# Designing an antibody Fv against a DUF5615 family PIN-like protein

Target, a DUF5615 family PIN-like protein from unclassified Dyadobacter: MMRILADENIDYPVIRNLRELGFEVFSIMDMHQGEDDNFVLSVANELDCILLTNDKDFGDLVIRKQLPHKGVILLRLSSQSVTEISDVIVKILQTYSEQIINKFTLVSDTKIRIR

Starting Fv, numbered sequentially along each chain: VH: EVKLHQSGAELVNPGASVKISCKAPGYNSPLYKVEWVKQRPGHGLEWIGEINTVLRKINYNEKFKDKATFTADTSSNTAYMQLSSLTSDDSAVYYCAKEIWLYWGQGTTVTVSS VL: DIELTQSPSSMYASLGERVTITCKASQDVKKRLNWFQQKPGKSPKTLIYHAKYLDDGVPSRFSGSGSGQDYSLIISSLEFEDMGIYYCLQQSKNPSTFGGGTKLELK

Predicted complex (target, then binder):
């Protein structure tokens, strides 16, 4: 029963695919206009969500500045395919479901790093 | 095709109220945030406001804050807009939209009789 | 309120022609700008969200570009079914606001 908040840089077709597969995904694009990264983290914490983002600045916020979070997944993928990106996210959520909670997870083309 | 389904056309007297429904059909199509829009010939499109069922927040365009009231029933995936104290200026087509405007309702024509 | 100014307000174009419609915002809308098409008697249909991304099922002849205050919708090769009115919408700041529309007619 993992809840996910997608940052505004996650393409809406990816969010739609995840929802169709039965994941509970909220999108910041549905919720607010023009908000900063601190607000995005506060929404994720309030809703008890793991944050899904392409914005590397969240690594600075949660690792270096140690701001509170319920988990952050940073995607650094070269693919632009909705299907390929969705498949990666699904695999992470299914394979590492307990390990990513409250952790910063970097997902690249070749590796997954959980901190 | 997934579309929002709005209630049918309304012909109403001045001073009355009307309540327009906007239903998201199909399985697992939660409302999240619903936008409401007014369209009149010669006046373009006007944003009336939005209801966010996740954050439990309503934002009205100041122009419509005394005209429109939003509610939602998440168990039936239906949003509502009530227009009160109707005048001829309220005669228009009203739309709902969701998911960053990617889904639109078919429109509801409201005609306020003279 | 952020004002959106579309240009042109109407235009005639031939089949196969490249068409460009512009939308200028009174302040930075941070790429939170959508493009809609509306045909007579129909509800709006979203073409482009966040300035440049096509919705599913939108033909690839449509594209969007821009940043800050200046945005464009481009139809690379006009087809008969592209007739209608095109609108921009900003959702960067409440109240969300619409452009005045651009009516596209065949020559």
């Amino acid at each position: 029963m993992m809840r996910i908040l997608a940052d505004e840089n996650i393409d809406y077709p990816v969010i739609r695919n995840l929802r169709e597969l039965g994941f509970e995904v909220f999108s910041i694009m549905d919720m607010h206009q023009g908000e900063d990264d601190n607000f995005v983290l506060s929404v994720a914490n309030e809703l008890d969500c793991i944050l899904l983002t392409n914005d590397k600045d969240f690594g600075d916020l949660v690792i270096r500045k140690q701001l509170p979070h319920k988990g952050v997944i940073l995607l650094r993928l070269s693919s632009q395919s909705v299907t390929e990106i969705s498949d990666v996210i699904v695999k992470i959520l299914q394979t590492y479901s307990e390990q990513i909670i409250n952790k910063f997870t970097l997902v690249s083309d070749t590796k997954i790093r959980i901190r | 095709e997934v579309k929002l389904h709005q209630s049918g056309a309304e012909l109403v007297n001045p001073g009355a109220s009307v309540k327009i429904s906007c239903k998201a059909p199909g399985y697992n199509s939660p409302l999240y945030k619903v936008e409401w829009v007014k369209q009149r010939p010669g006046h373009g499109l006007e944003w009336i406001g939005e209801i966010n069922t996740v954050l439990r927040k309503i934002n009205y365009n100041e122009k419509f804050k005394d005209k429109a009231t939003f509610t939602a029933d998440t168990s039936s995936n239906t949003a509502y807009m009530q227009l009160s104290s109707l005048t001829s200026d309220d005669s228009a087509v009203y739309y709902c939209a969701k998911e960053i405007w990617l889904y639109w309702g078919q429109g509801t024509t409201v005609t306020v009789s003279s | 309120d952020i004002e959106l100014t579309q240009s042109p307000s109407s235009m005639y174009a031939s089949l196969g022609e490249r068409v460009t419609i512009t939308c200028k915002a009174s302040q930075d809308v941070k790429k939170r700008l959508n493009w809609f098409q509306q045909k007579p008697g129909k509800s709006p249909k979203t073409l482009i969200y966040h300035a440049k991304y096509l919705d599913d099922g939108v033909p690839s002849r449509f594209s969007g570009s821009g940043s800050g205050q200046d945005y464009s919708l481009i139809i690379s090769s006009l087809e008969f079914e592209d007739m209608g009115i095109y609108y921009c919408l900003q959702q960067s700041k409440n109240p969300s606001t619409f452009g005045g529309g651009t009516k596209l007619e065949l020559k």

All structures and binding effects here are computed predictions, not measurements.

## Phenylalanine in place of VH Leu102

The starting design, our first reference, has no reliable pose, so this CDR-H3 leucine has no known partners. Does an aromatic replacement compromise recognition of the target?

Prediction: Yes, recognition is compromised. The mutant's pose is also uncertain, leaving the loss unexplained.

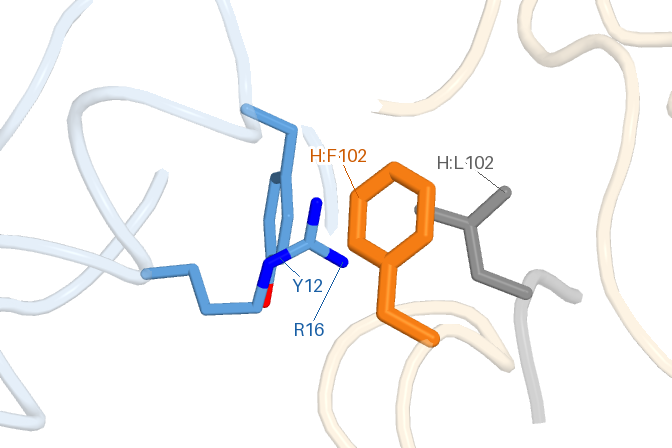
Phenylalanine in place of VH Leu102, with target Tyr12 and Arg16 (old side chain gray, new orange, target blue). Each close-up shows one of several predicted models, with close polar atoms joined by dashes; the text counts only contacts that most of the models share.

## Tryptophan in place of VH Leu102, leucine in place of VL Asp56

Is a mutant with more bulk in CDR-H3 and no charge at this CDR-L2 position a weaker or stronger partner?

Prediction: Weaker, it appears. Both aromatics at VH 102 accompany losses, but the second replacement prevents assigning blame.

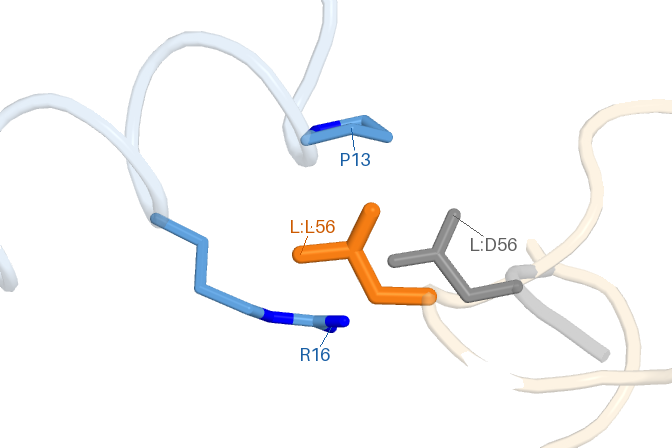
Leucine in place of VL Asp56, with target Pro13 and Arg16.

## Glutamine in place of VL Lys93

How does removing this CDR-L3 charge affect the thermodynamic favourability of binding?

Prediction: It is essentially unaffected, and the pose stays unresolved.

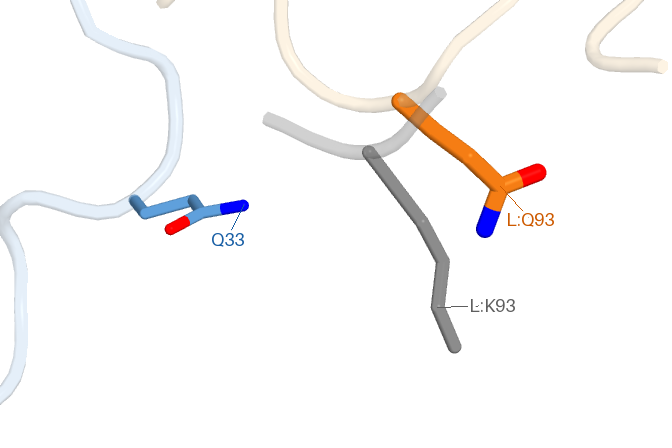
Glutamine in place of VL Lys93, with target Gln33.

## Leucine in place of VH Ile100, valine in place of VL Tyr49

A CDR-H3 side chain shifts its branch point and a framework ring disappears. Where does this mutant land relative to the reference?

Prediction: On par. Without a trustworthy pose, that says little about either position.

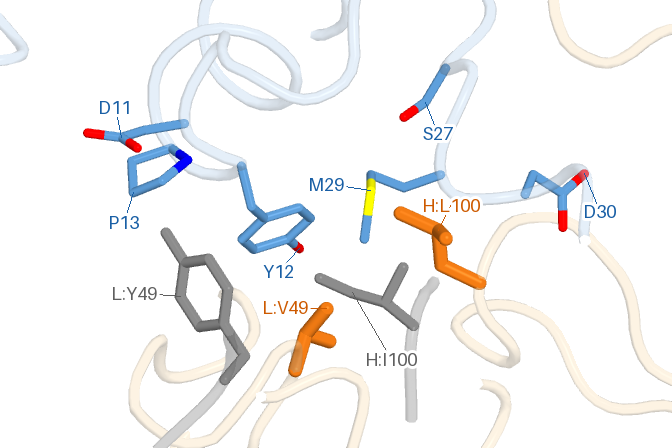
Leucine in place of VH Ile100 and valine in place of VL Tyr49, with target Tyr12, Pro13 and Met29.

## Tyrosine in place of VH Glu99, isoleucine in place of VL Ser92

Does making CDR-H3 and CDR-L3 more hydrophobic compromise recognition?

Prediction: Yes, recognition suffers. No dependable contacts show why.

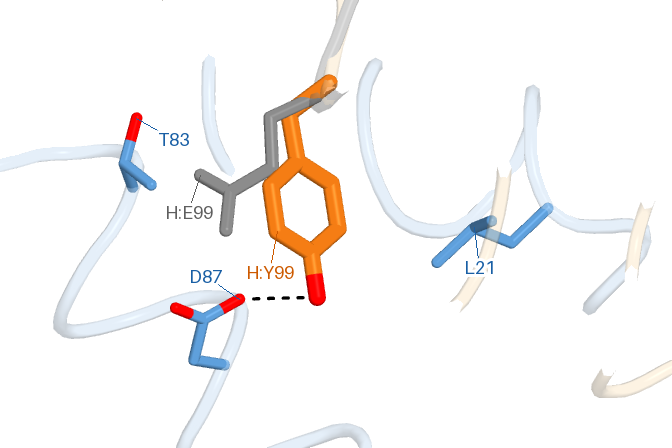
Tyrosine in place of VH Glu99, with target Leu21, Thr83 and Asp87, the old binder laid onto the new pose.

## Aspartate in place of VH Glu99, leucine in place of VH Ile100

Both CDR-H3 replacements are conservative. Is this mutant a weaker or stronger partner?

Prediction: Weaker, it appears. The leucine was tolerated in another pairing, so suspicion falls on the shorter acid, though the pose remains uncertain.

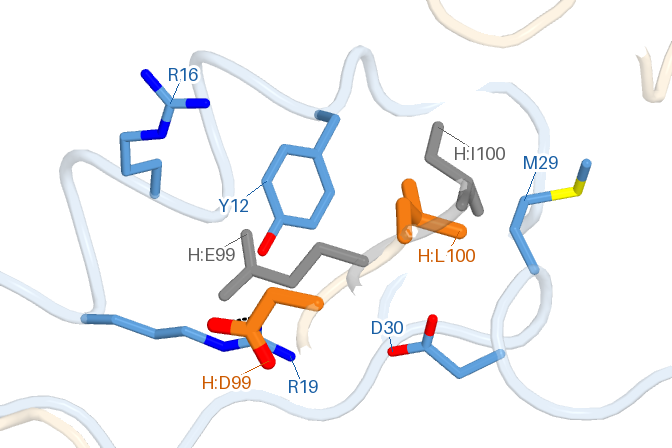
Aspartate and leucine in place of VH Glu99 and Ile100, with target Tyr12, Arg19 and Met29.

## Methionine in place of VL Gln91

A CDR-L3 amide gives way to a nonpolar chain of similar length. What happens to the favourability of binding?

Prediction: It rises greatly, and this mutant becomes the reference. A credible pose emerges, yet Met91 has no stable target contact. Perhaps it acts indirectly, by shaping the binding loops.

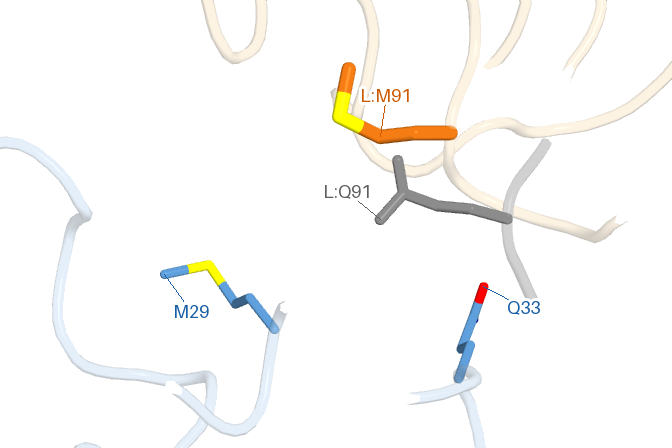
Methionine in place of VL Gln91, with target Met29 and Gln33.

## Serine in place of VH Asn59, histidine in place of VL Ser92

Neither original residue, in CDR-H2 and CDR-L3 respectively, consistently touches the target. Where does this mutant land?

Prediction: Level with the reference, which stays. VL His92 grazes target Gln33, while VL Asn94 loses its hydrogen bond and packing with target His32.

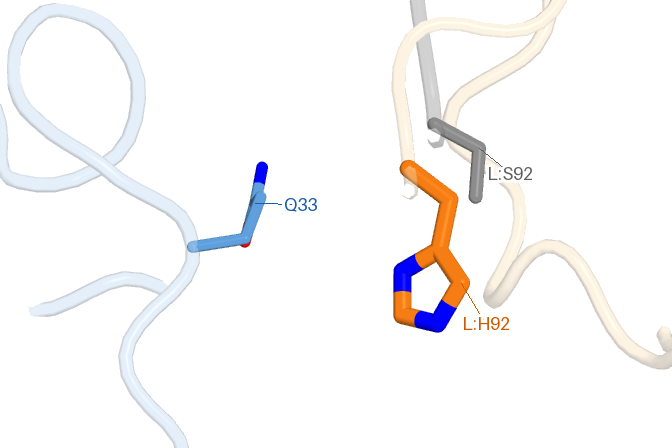
Histidine in place of VL Ser92, with target Gln33.

## Valine in place of VH Asn52, leucine in place of VL Arg32

Asn52 in CDR-H2 brushes target Asp30, and Arg32 in CDR-L1 forms a salt bridge with target Glu8. Do these replacements compromise recognition?

Prediction: No, recognition improves, and both carry forward. Val52 packs against target Met31, while Leu32 has no lasting contact. VH Leu55 and Ile100 gain target Val43 and Met29, respectively, though VH Lys33 loses a hydrogen bond. Added hydrophobic packing may outweigh the lost polar contacts.

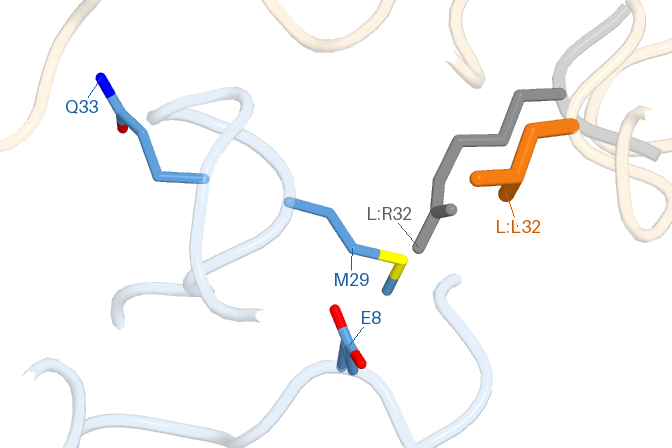
Leucine in place of VL Arg32, with target Glu8, Met29 and Gln33.

## Serine in place of VL Asn94

This CDR-L3 asparagine now has no persistent target contact. Is the mutant a weaker or stronger partner?

Prediction: Apparently neither, so asparagine stays. Serine makes no stable contact either, and VH packing on target Met29 and Met31 thins without evident cost.

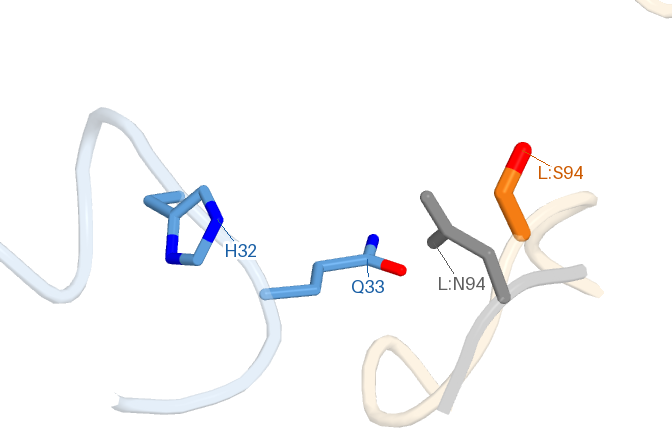
Serine in place of VL Asn94, with target His32 and Gln33.

## Alanine in place of VH Leu31, leucine in place of VH Glu99

Leu31 in CDR-H1 has no regular partner; Glu99 packs against target Tyr12 and forms a salt bridge with target Arg19. How is the favourability of binding affected?

Prediction: It drops sharply. Both new residues only skim the target, and VH Leu102 loses target Arg16. The missing salt bridge is a plausible cause, although Glu99 is not changed alone.

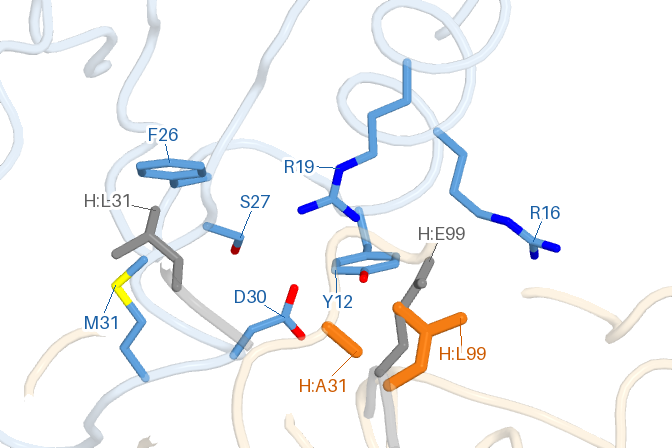
Alanine and leucine in place of VH Leu31 and Glu99, with target Tyr12, Arg19 and Asp30.

## Isoleucine in place of VL Tyr49, arginine in place of VL Lys93

Tyr49 rests against target Tyr12 and Pro13, while Lys93 has no steady partner. Where does this mutant land?

Prediction: Far below the reference. Ile49 keeps Tyr12 but loses Pro13, and Arg93 just reaches target Gln33. New hydrogen bonds elsewhere fail to compensate. In this pose, a broad ring may cover the target helix better.

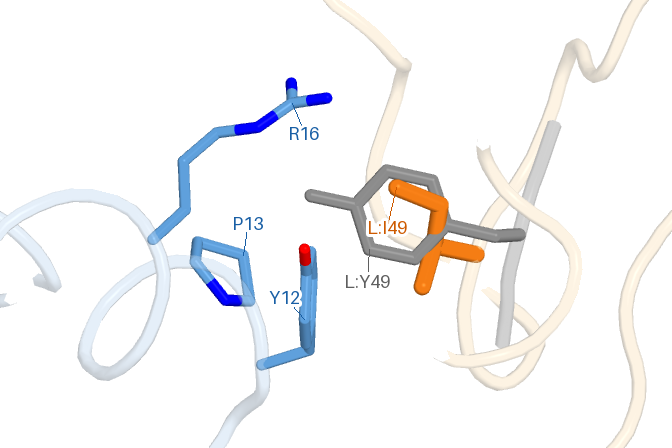
Isoleucine in place of VL Tyr49, with target Tyr12, Pro13 and Arg16.

## Arginine in place of VL Leu32

Leu32 makes no sustained target contact. Does restoring the original arginine compromise recognition?

Prediction: No, recognition improves, giving a new reference. Arg32 hydrogen-bonds to the backbone of target Glu8, which leucine's side chain cannot do, and the VL Lys93 backbone bonds to target Gln33. The earlier paired gain therefore seems to belong to VH Val52.

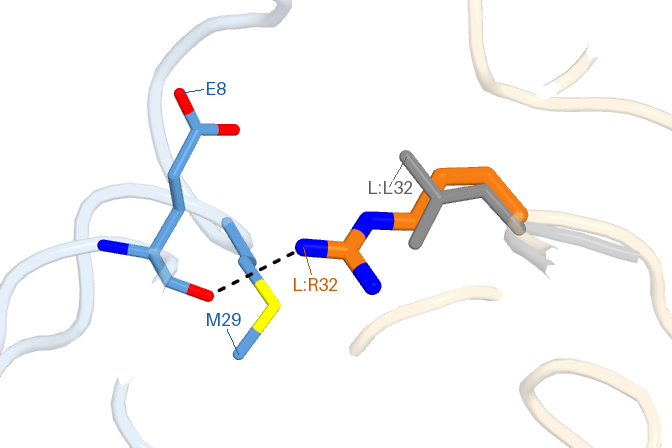
Arginine in place of VL Leu32, with target Glu8 and Met29.

## Phenylalanine in place of VH Tyr32, glutamate in place of VL Tyr49

Tyr32 in CDR-H1 lies against target Arg19 and Phe26; Tyr49 covers target Tyr12 and Pro13. Is this mutant a weaker or stronger partner?

Prediction: Much weaker, it appears, and the pose becomes unreliable. Putting charge against a largely nonpolar patch seems more disruptive than losing a hydroxyl, but neither replacement is isolated.

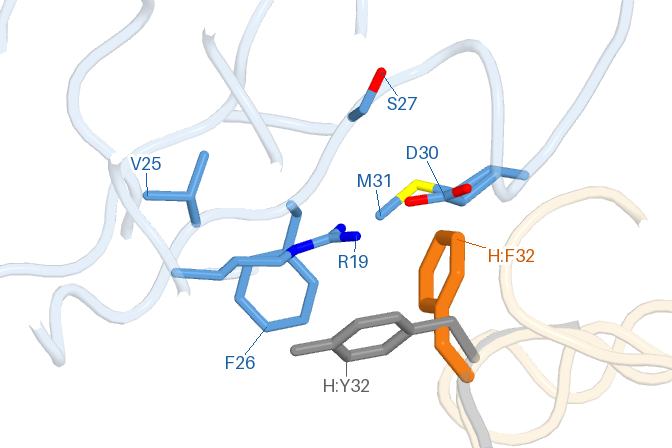
Phenylalanine in place of VH Tyr32, with target Arg19 and Phe26, the mutant laid onto the reference's pose.

## Alanine in place of VH Leu55

This CDR-H2 leucine packs against target Met31 and Val43. How does trimming it affect the favourability of binding?

Prediction: It goes down. Alanine holds neither contact, probably being too short, and interactions with target Met29, Glu8 and Gln33 also lapse.

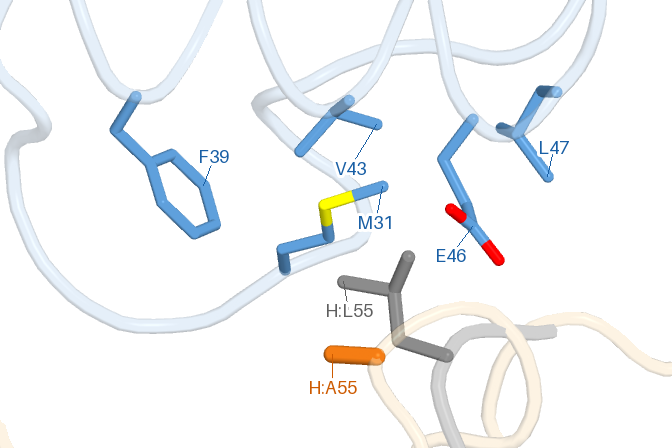
Alanine in place of VH Leu55, with target Met31, Val43 and Leu47.

## Asparagine in place of VH Lys33, valine in place of VL His50

Lys33 in CDR-H1 leans on target Asp30 and Met31, and His50 in CDR-L2 on target Met29. Where does this mutant land?

Prediction: Above the reference, which it replaces. Asn33 packs against Asp30 and hydrogen-bonds to its backbone; Val50 retains Met29. VH Glu50 gains a hydrogen bond to target His32, and VH Leu55 reaches target Leu47, though some other contacts fade. The smaller side chains may allow a closer fit, with credit undivided between them.

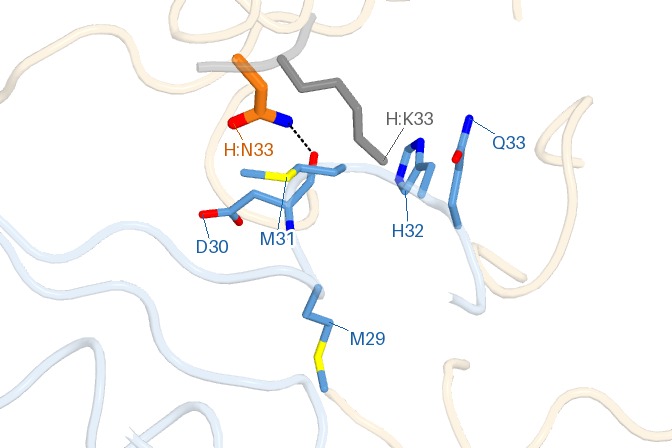
Asparagine in place of VH Lys33, with target Asp30, Met31 and His32.

## Glutamine in place of VH Leu55, phenylalanine in place of VH Leu102

Leu55 touches target Met31 and Leu47; Leu102 touches target Tyr12 and Arg16. Do these replacements compromise recognition?

Prediction: Yes, severely. Gln55 loses Leu47, Phe102 loses Tyr12, and Arg16 trades a hydrogen bond with VH Tyr103 for one with VL Tyr49. Both replacements may hurt, since each position also fares worse when its leucine alone is changed.

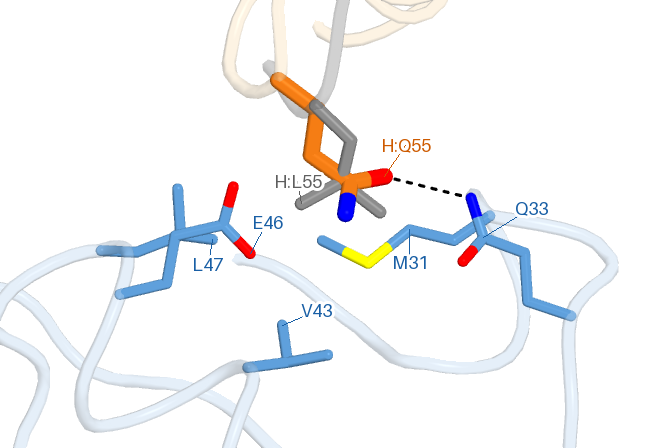
Glutamine in place of VH Leu55, with target Met31, Val43 and Leu47.

## What the target wants

The best design carries VH Asn33 and Val52 with VL Val50 and Met91. It has a confidently modelled interface and is predicted to bind far better than the start.

Final sequence: VH: EVKLHQSGAELVNPGASVKISCKAPGYNSPLYNVEWVKQRPGHGLEWIGEIVTVLRKINYNEKFKDKATFTADTSSNTAYMQLSSLTSDDSAVYYCAKEIWLYWGQGTTVTVSS VL: DIELTQSPSSMYASLGERVTITCKASQDVKKRLNWFQQKPGKSPKTLIYVAKYLDDGVPSRFSGSGSGQDYSLIISSLEFEDMGIYYCLQMSKNPSTFGGGTKLELK

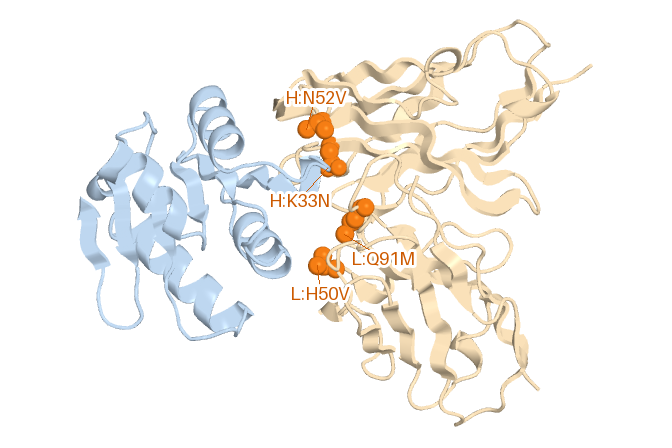
The final complex, target pale blue and binder pale orange, with side chains that differ from the start as orange spheres.

The predictions favor aliphatic side chains at VH 52, 54 and 55 over target Phe26, Met31 and Leu47, and at VH 100 and VL 50 against target Met29. Target Tyr12, Pro13 and Arg16 suit VL Tyr49, with VH Leu102 alongside, while VH Tyr32 covers target Arg19 and Phe26.

Complementary charges complete the modelled interface: VH Glu99 meets target Arg19, VL Asp55 and Asp56 meet target Arg16, and VL Arg32 meets target Glu8. VH Asn33 hydrogen-bonds to target Asp30's backbone, and VH Glu35 and Glu50 to target His32. Many of these contacts are not tested individually.

The predictions also favor keeping VL Met91, despite its lack of direct contact. They argue against aromatics at VH 102, small or polar residues at VH 55 and leucine at VL 32, and, on the evidence of paired replacements, against giving up VH Glu99 or VL Tyr49.